# Side-chain swaps in a minibinder against a Pontibacter HTH luxR-type domain-containing protein

Target, the Pontibacter protein or a domain of it: MSLKQLFDRYYTRLVHFSAQITGSTQAAEDVVQEAFIKYWNQQSDVTPHPLAVKSYLYTAVKHASLNFVRHQKVKAGYAVDFDDTAVEDSLESAIIHAEVLAELHRALSTLPAVCQQVSRMCYLNGMKNQEVAQELGISVNSVKTHKQRALQLLRLQLRPELFALVVFLN

Starting minibinder, 86 residues: SPEELIELAILLAEALRILLRRGISMDPEEIVRKFLDNVNLSDEMEREFGERVERYLSSSGDVSSEEFMDRLEDIFQEVVSEFARR

Predicted complex (target, then binder):
């Protein structure tokens, strides 16, 4: 998924999410724009999975929104070292990204072979049920059955937050 | 089986509540679509589920995310149970 596709799909959602934390649409837009810039600057030659990108963006925006609130408290007289906070946020985001990928890969590798194929195609690559059915040479009902089985197994392997992201934000 | 479908619906609803409590916004139509993409319902059951959710939203004012999720889960169970009796 390109940066433009991510921006078109998630910008407004991320702004609404941030505004709930910051209390300011203007601050939320700044926070979200910075998160996309950080994401773009951290990209390598390896394209990350769409689920990991979604998780990264929401986590980065959440942390930056909370830092904005903390920064407002600093202006009101609370002492906080802002430079350490900015460095910590960047490093924490990178660690969370790696943990998400490792956890997801571990969980997928526990699935039966066909369930694993279907799950990768649907939840990681964003393929529609009909496309998966055509690619694998099975019926759409078989795809749905494998998805149901996969969700039951993945729920046992994934933290609830990651499970929810896999199902609903792919 | 109807029991497996209802069990899966409970799981999906709880996962969605986690996202909603974290402030992640989703259109009701997108929520319904995600439910239907991840369960193996007949075309008739999918149509009936979608129609009931639409009627609820049309007749309801502003409702909380928790209230919407409770109703969504109830509708799913009603449809599955009714078709299982046929």

The largely helical site on the target combined a nonpolar stretch, including Phe163, Ala164 and Phe168, with a polar, basic region around Lys144, Lys147 and Gln148. The binder's first helix lay along the nonpolar stretch, while the end of its second helix, the following loop and its third helix met the polar region.

All structures and binding effects described here were predicted by computation, and none was measured experimentally. Each candidate was made from, and compared with, the best design so far, called the reference.

## Leucine 12 to lysine

Leu12, in the binder's first helix, rested against the target's Phe168. Swapping it for lysine was predicted to destabilize the complex severely. No reliable binding arrangement emerged, probably because a charged amine is costly to bury beside an aromatic ring with no compensating partner.

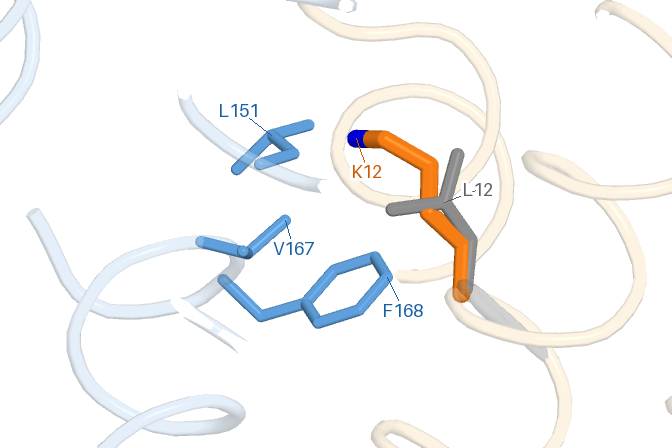
Leucine 12 (gray) to lysine (orange), overlaid on the reference pose, with target Leu151, Val167 and Phe168 in blue. Dashes in these pictures mark polar contacts in a single prediction; only those that persist from model to model count as bonds in the text.

## Glutamate 46 to arginine

In the binder's third helix, Glu46 formed a salt bridge with target Lys144. Arginine here was predicted to destabilize the complex. Its positive charge sat close to Lys144, suggesting that an attraction had become a repulsion.

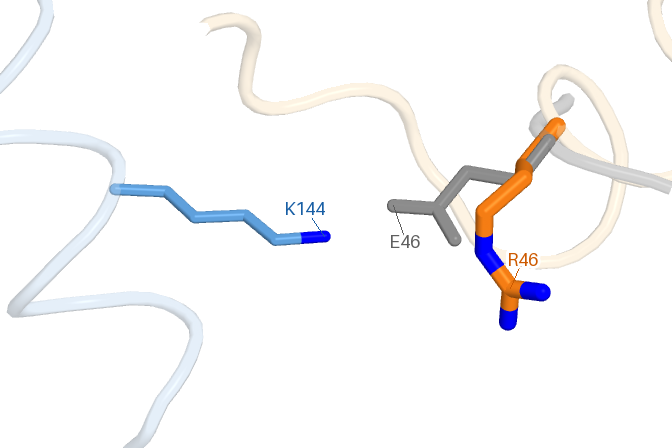
Glutamate 46 to arginine, beside target Lys144.

## Leucine 11 to glutamate

This candidate placed glutamate in the binder's first helix, where Leu11 had touched target Arg155 and Phe163. The predicted stability of the complex was essentially unchanged, and the reference stayed. Glu11 kept only the Arg155 contact; binder Leu12 picked up Phe163, and binder Leu8 lost target Leu151. Proximity to a positive arginine may have offset the lost nonpolar packing.

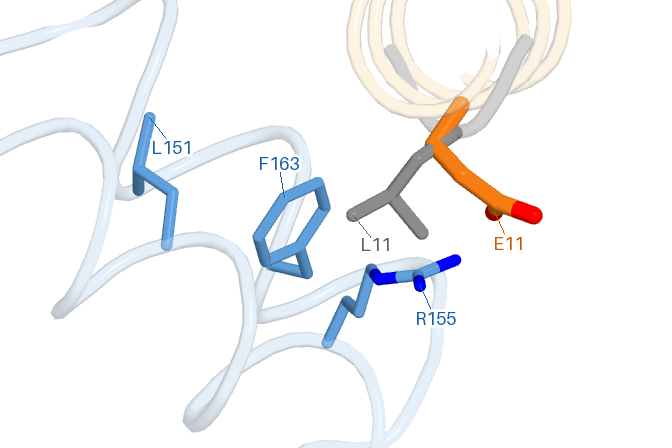
Leucine 11 to glutamate, with target Leu151, Arg155 and Phe163.

## Valine 39 to glycine

Val39, in the loop after the binder's second helix, only grazed target Lys144 and Gln148. With glycine, a large destabilization of the complex was predicted, and the binder could not be placed with confidence. Such faint contacts did not explain the loss; glycine may have loosened a loop that positioned its neighbors.

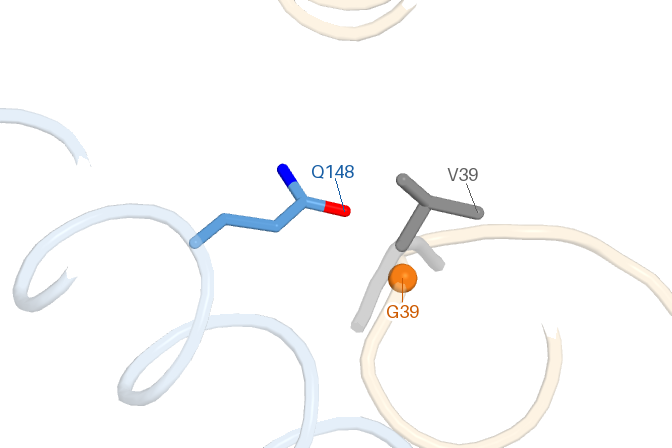
Valine 39 to glycine, overlaid on the reference pose near target Gln148.

## Leucine 36 to proline

Proline replaced binder Leu36, a second-helix residue in marginal contact with target Lys144. The swap was predicted to destabilize the complex greatly, leaving no dependable bound model. Proline lacks the amide hydrogen used in helical hydrogen bonds, so it plausibly distorted the segment carrying the binder's interface residues Asp37 and Asn38.

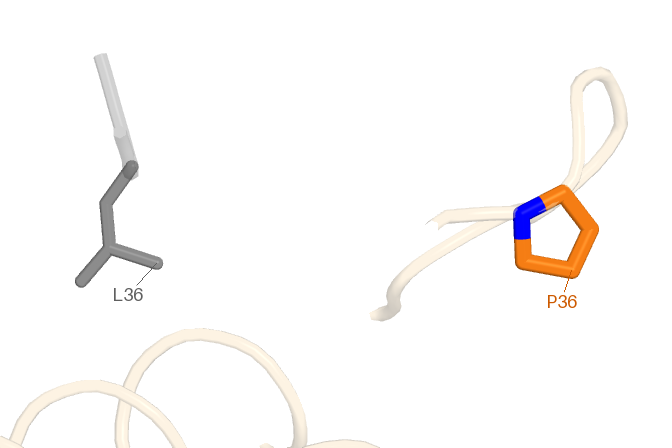
Leucine 36 to proline, overlaid on the reference pose, with no target residue near enough to draw.

## Alanine 15 to tryptophan

From the binder's first helix, Ala15 nestled against target Phe163, Ala164 and Phe168. Introducing tryptophan was predicted to destabilize the complex. The ring reached target Leu151, Pro160 and Val167 but gave up Phe168. Elsewhere, binder Arg22 and Ser25 gained hydrogen bonds, while binder Leu11 lost target Phe163 and binder Lys34 lost its bond to target Asn170. The added bulk seemingly shifted the binder into a poorer fit.

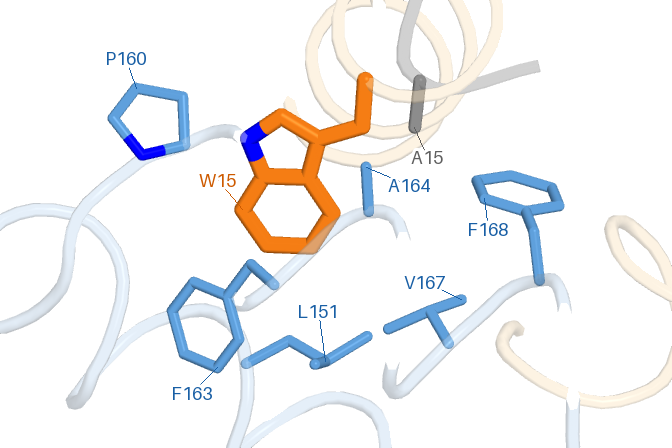
Alanine 15 to tryptophan, among target Leu151, Pro160, Phe163, Ala164, Val167 and Phe168.

## Asparagine 40 to proline

The binder's loop residue Asn40 leaned on target Lys144, hydrogen-bonded to Thr145 and made a backbone hydrogen bond with Gln148. Proline was predicted to stabilize the complex, and this candidate became the reference. Pro40 packed against the same residues without those bonds, and binder Asn38 gained a hydrogen bond to target Lys147. The ring may have held the loop in a shape suited to the site.

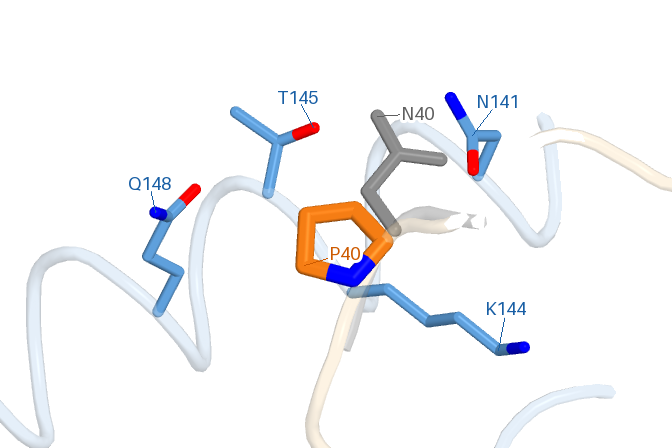
Asparagine 40 to proline, with target Asn141, Lys144, Thr145 and Gln148.

## Serine 25 to valine

Ser25, in the loop after the binder's first helix, hydrogen-bonded to target His16. Valine made no appreciable difference to the predicted stability of the complex and was not kept. It lay against target Gln20 instead, perhaps trading one modest contact for another.

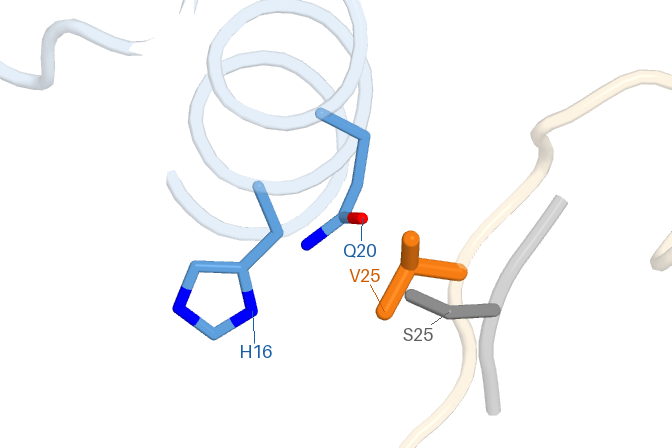
Serine 25 to valine, with target His16 and Gln20.

## Isoleucine 18 to threonine

Threonine was tried at Ile18 of the binder's first helix, which contacted target Pro160 and Glu161. The complex was predicted to be about as stable as before, so isoleucine stayed. Thr18 retained only Glu161, implying that the Pro160 contact contributed little.

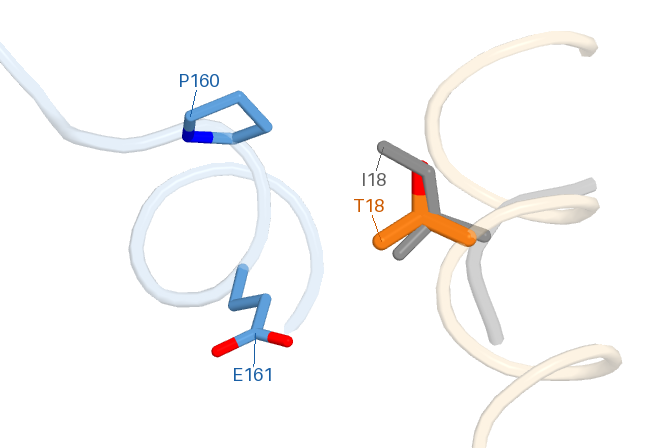
Isoleucine 18 to threonine, beside target Pro160 and Glu161.

## Glutamate 4 to leucine

Early in the binder's first helix, Glu4 brushed target Gln148 and Gln152. The leucine swap was predicted to destabilize the complex. Leu4 made a backbone hydrogen bond with Gln148, so the contacts offered no clear explanation, although a nonpolar side chain may have suited these polar surroundings poorly.

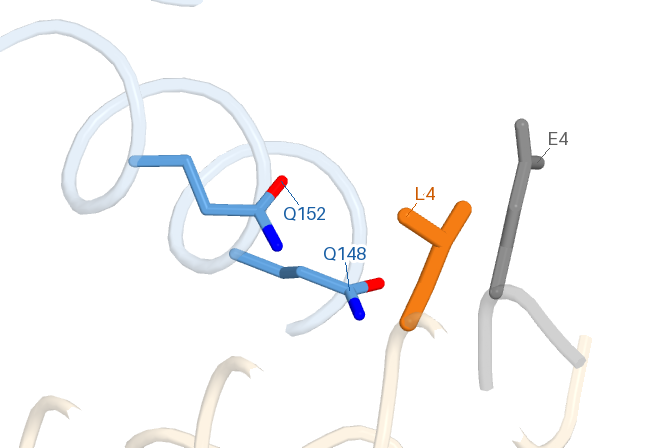
Glutamate 4 to leucine, near target Gln148 and Gln152.

## Lysine 34 to leucine

Lys34, in the binder's second helix, lay against target Phe168 and hydrogen-bonded to the backbone of Asn170, close to the like charge of target Arg13. Replacing it with leucine was predicted to destabilize the complex. Leu34 merely touched Asn170. Binder Ala15, Ile18 and Ile24 gained contacts, but binder Leu16 and Leu19 lost target Phe168 and Leu165, respectively. Lysine's hydrogen bond and packing apparently outweighed any repulsion.

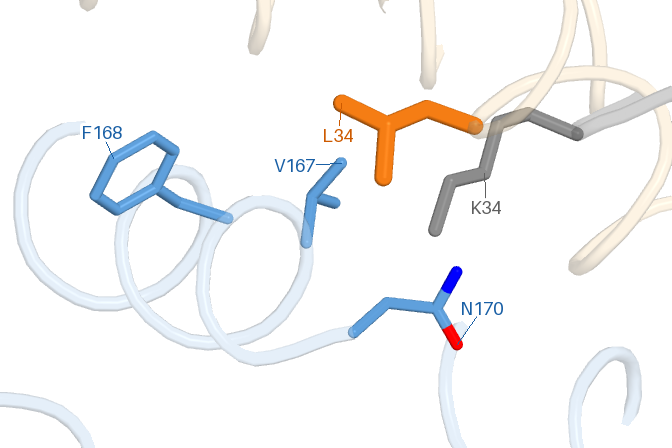
Lysine 34 to leucine, with target Val167, Phe168 and Asn170.

## Isoleucine 24 to phenylalanine

Ile24, in the loop following the binder's first helix, touched target Leu169. Phenylalanine at this position was predicted to stabilize the complex and was carried forward with Pro40 as the new reference. Phe24 kept Leu169 and also reached target Phe17 and Tyr58. Its longer, flat side chain probably covered an aromatic patch beyond the reach of isoleucine.

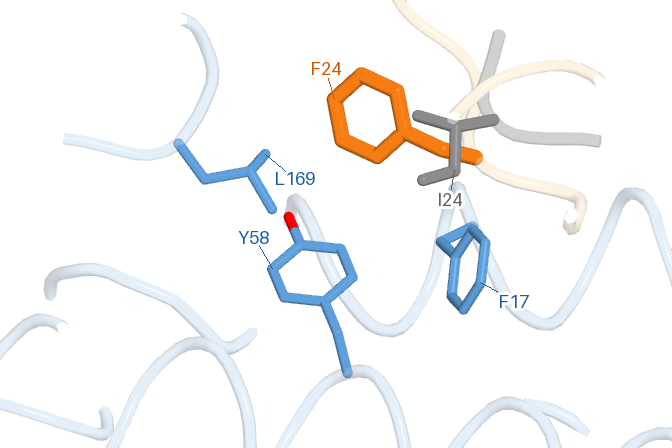
Isoleucine 24 to phenylalanine, with target Phe17, Tyr58 and Leu169.

## Glutamate 46 to lysine

Binder Glu46, still salt-bridged to target Lys144, was exchanged for lysine. The predicted destabilization of the complex was large, and no trustworthy pose was found. As with arginine, charge reversal was the likely cause, though the contacts did not reveal why the penalty was greater here.

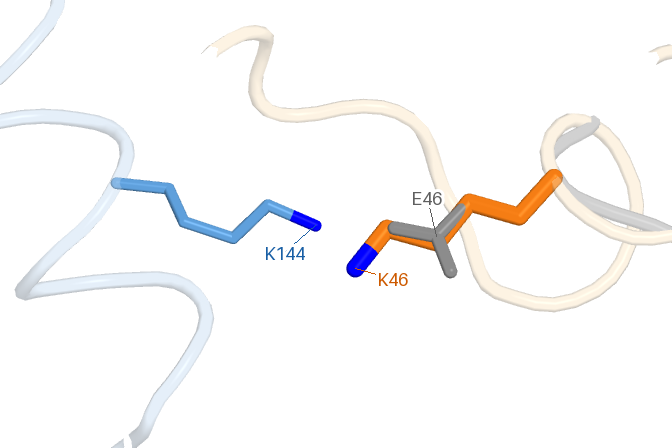
Glutamate 46 to lysine, overlaid on the reference pose beside target Lys144.

## Arginine 33 to glutamate

Arg33, in the binder's second helix, had no persistent partner on the target. Glutamate left the predicted stability of the complex about level and was not adopted. Glu33 also lacked a partner, which probably explained the tolerance, although binder Val39 gained a backbone hydrogen bond with target Lys144.

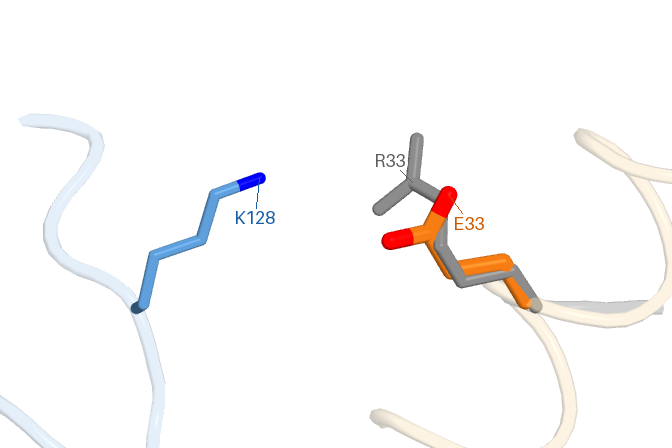
Arginine 33 to glutamate, near target Lys128.

## Aspartate 27 to proline

The binder's loop residue Asp27 made no lasting contact with the target. Proline was predicted neither to stabilize nor to destabilize the complex appreciably, and the reference stood. Pro27 was similarly unengaged, and the loop presumably accommodated its ring without disturbing the interface.

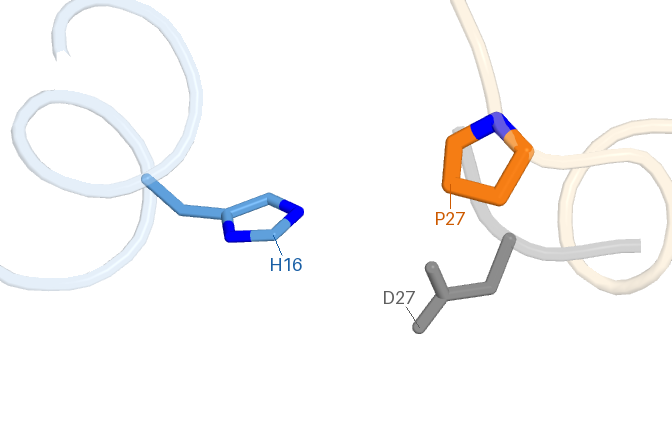
Aspartate 27 to proline, near target His16.

## Glutamate 4 to aspartate

In the current reference, binder Glu4 made a backbone hydrogen bond with target Gln148. Shortening it to aspartate had no clear predicted effect on the complex, so glutamate remained. Asp4 preserved the bond. Together with the leucine result, this suggested that polarity or charge mattered more here than length.

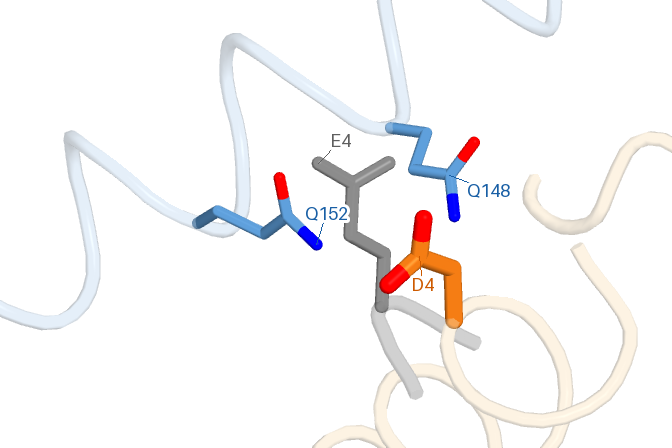
Glutamate 4 to aspartate, with target Gln148 and Gln152.

## The resulting design and the target's preferences

The best design combined asparagine 40 to proline with isoleucine 24 to phenylalanine. Its complex was predicted to be more stable than that of the starting design, and its interface was modelled with confidence.

Final sequence: SPEELIELAILLAEALRILLRRGFSMDPEEIVRKFLDNVPLSDEMEREFGERVERYLSSSGDVSSEEFMDRLEDIFQEVVSEFARR

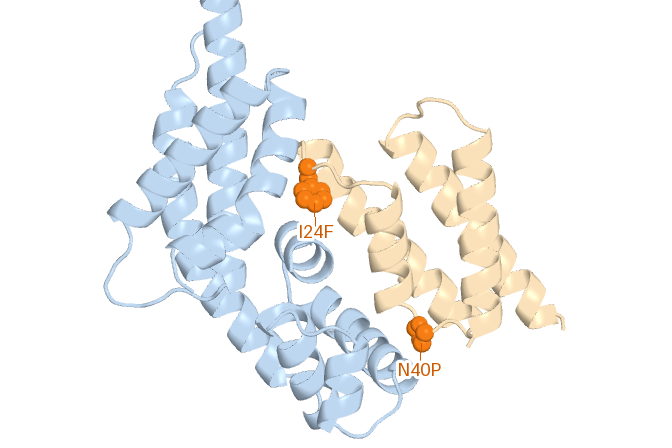
The whole final complex, with the target pale blue, the binder pale orange and the side chains that differ from the start as orange spheres.

The predictions favored a nonpolar binder surface around target Phe168, supplied by Leu12, Leu16, Leu19, Met26 and Phe35, with a small residue at binder position 15. They also favored an aromatic ring at position 24, reaching target Phe17 and Tyr58, and a lysine at 34, able both to pack and to hydrogen-bond. In the polar region, the preferred binder had an acid at 46 facing target Lys144 and a conformationally restricted Val39 and Pro40 beside the hydrogen-bonding Asn38. Binder positions 11, 18, 25, 27 and 33 tolerated the swaps tried, and position 4 accepted either acid.

The predictions argued against giving the binder a positive charge at 12 or 46, a bulky ring at 15, leucine at 4 or 34, glycine at 39, or proline within the helix at 36.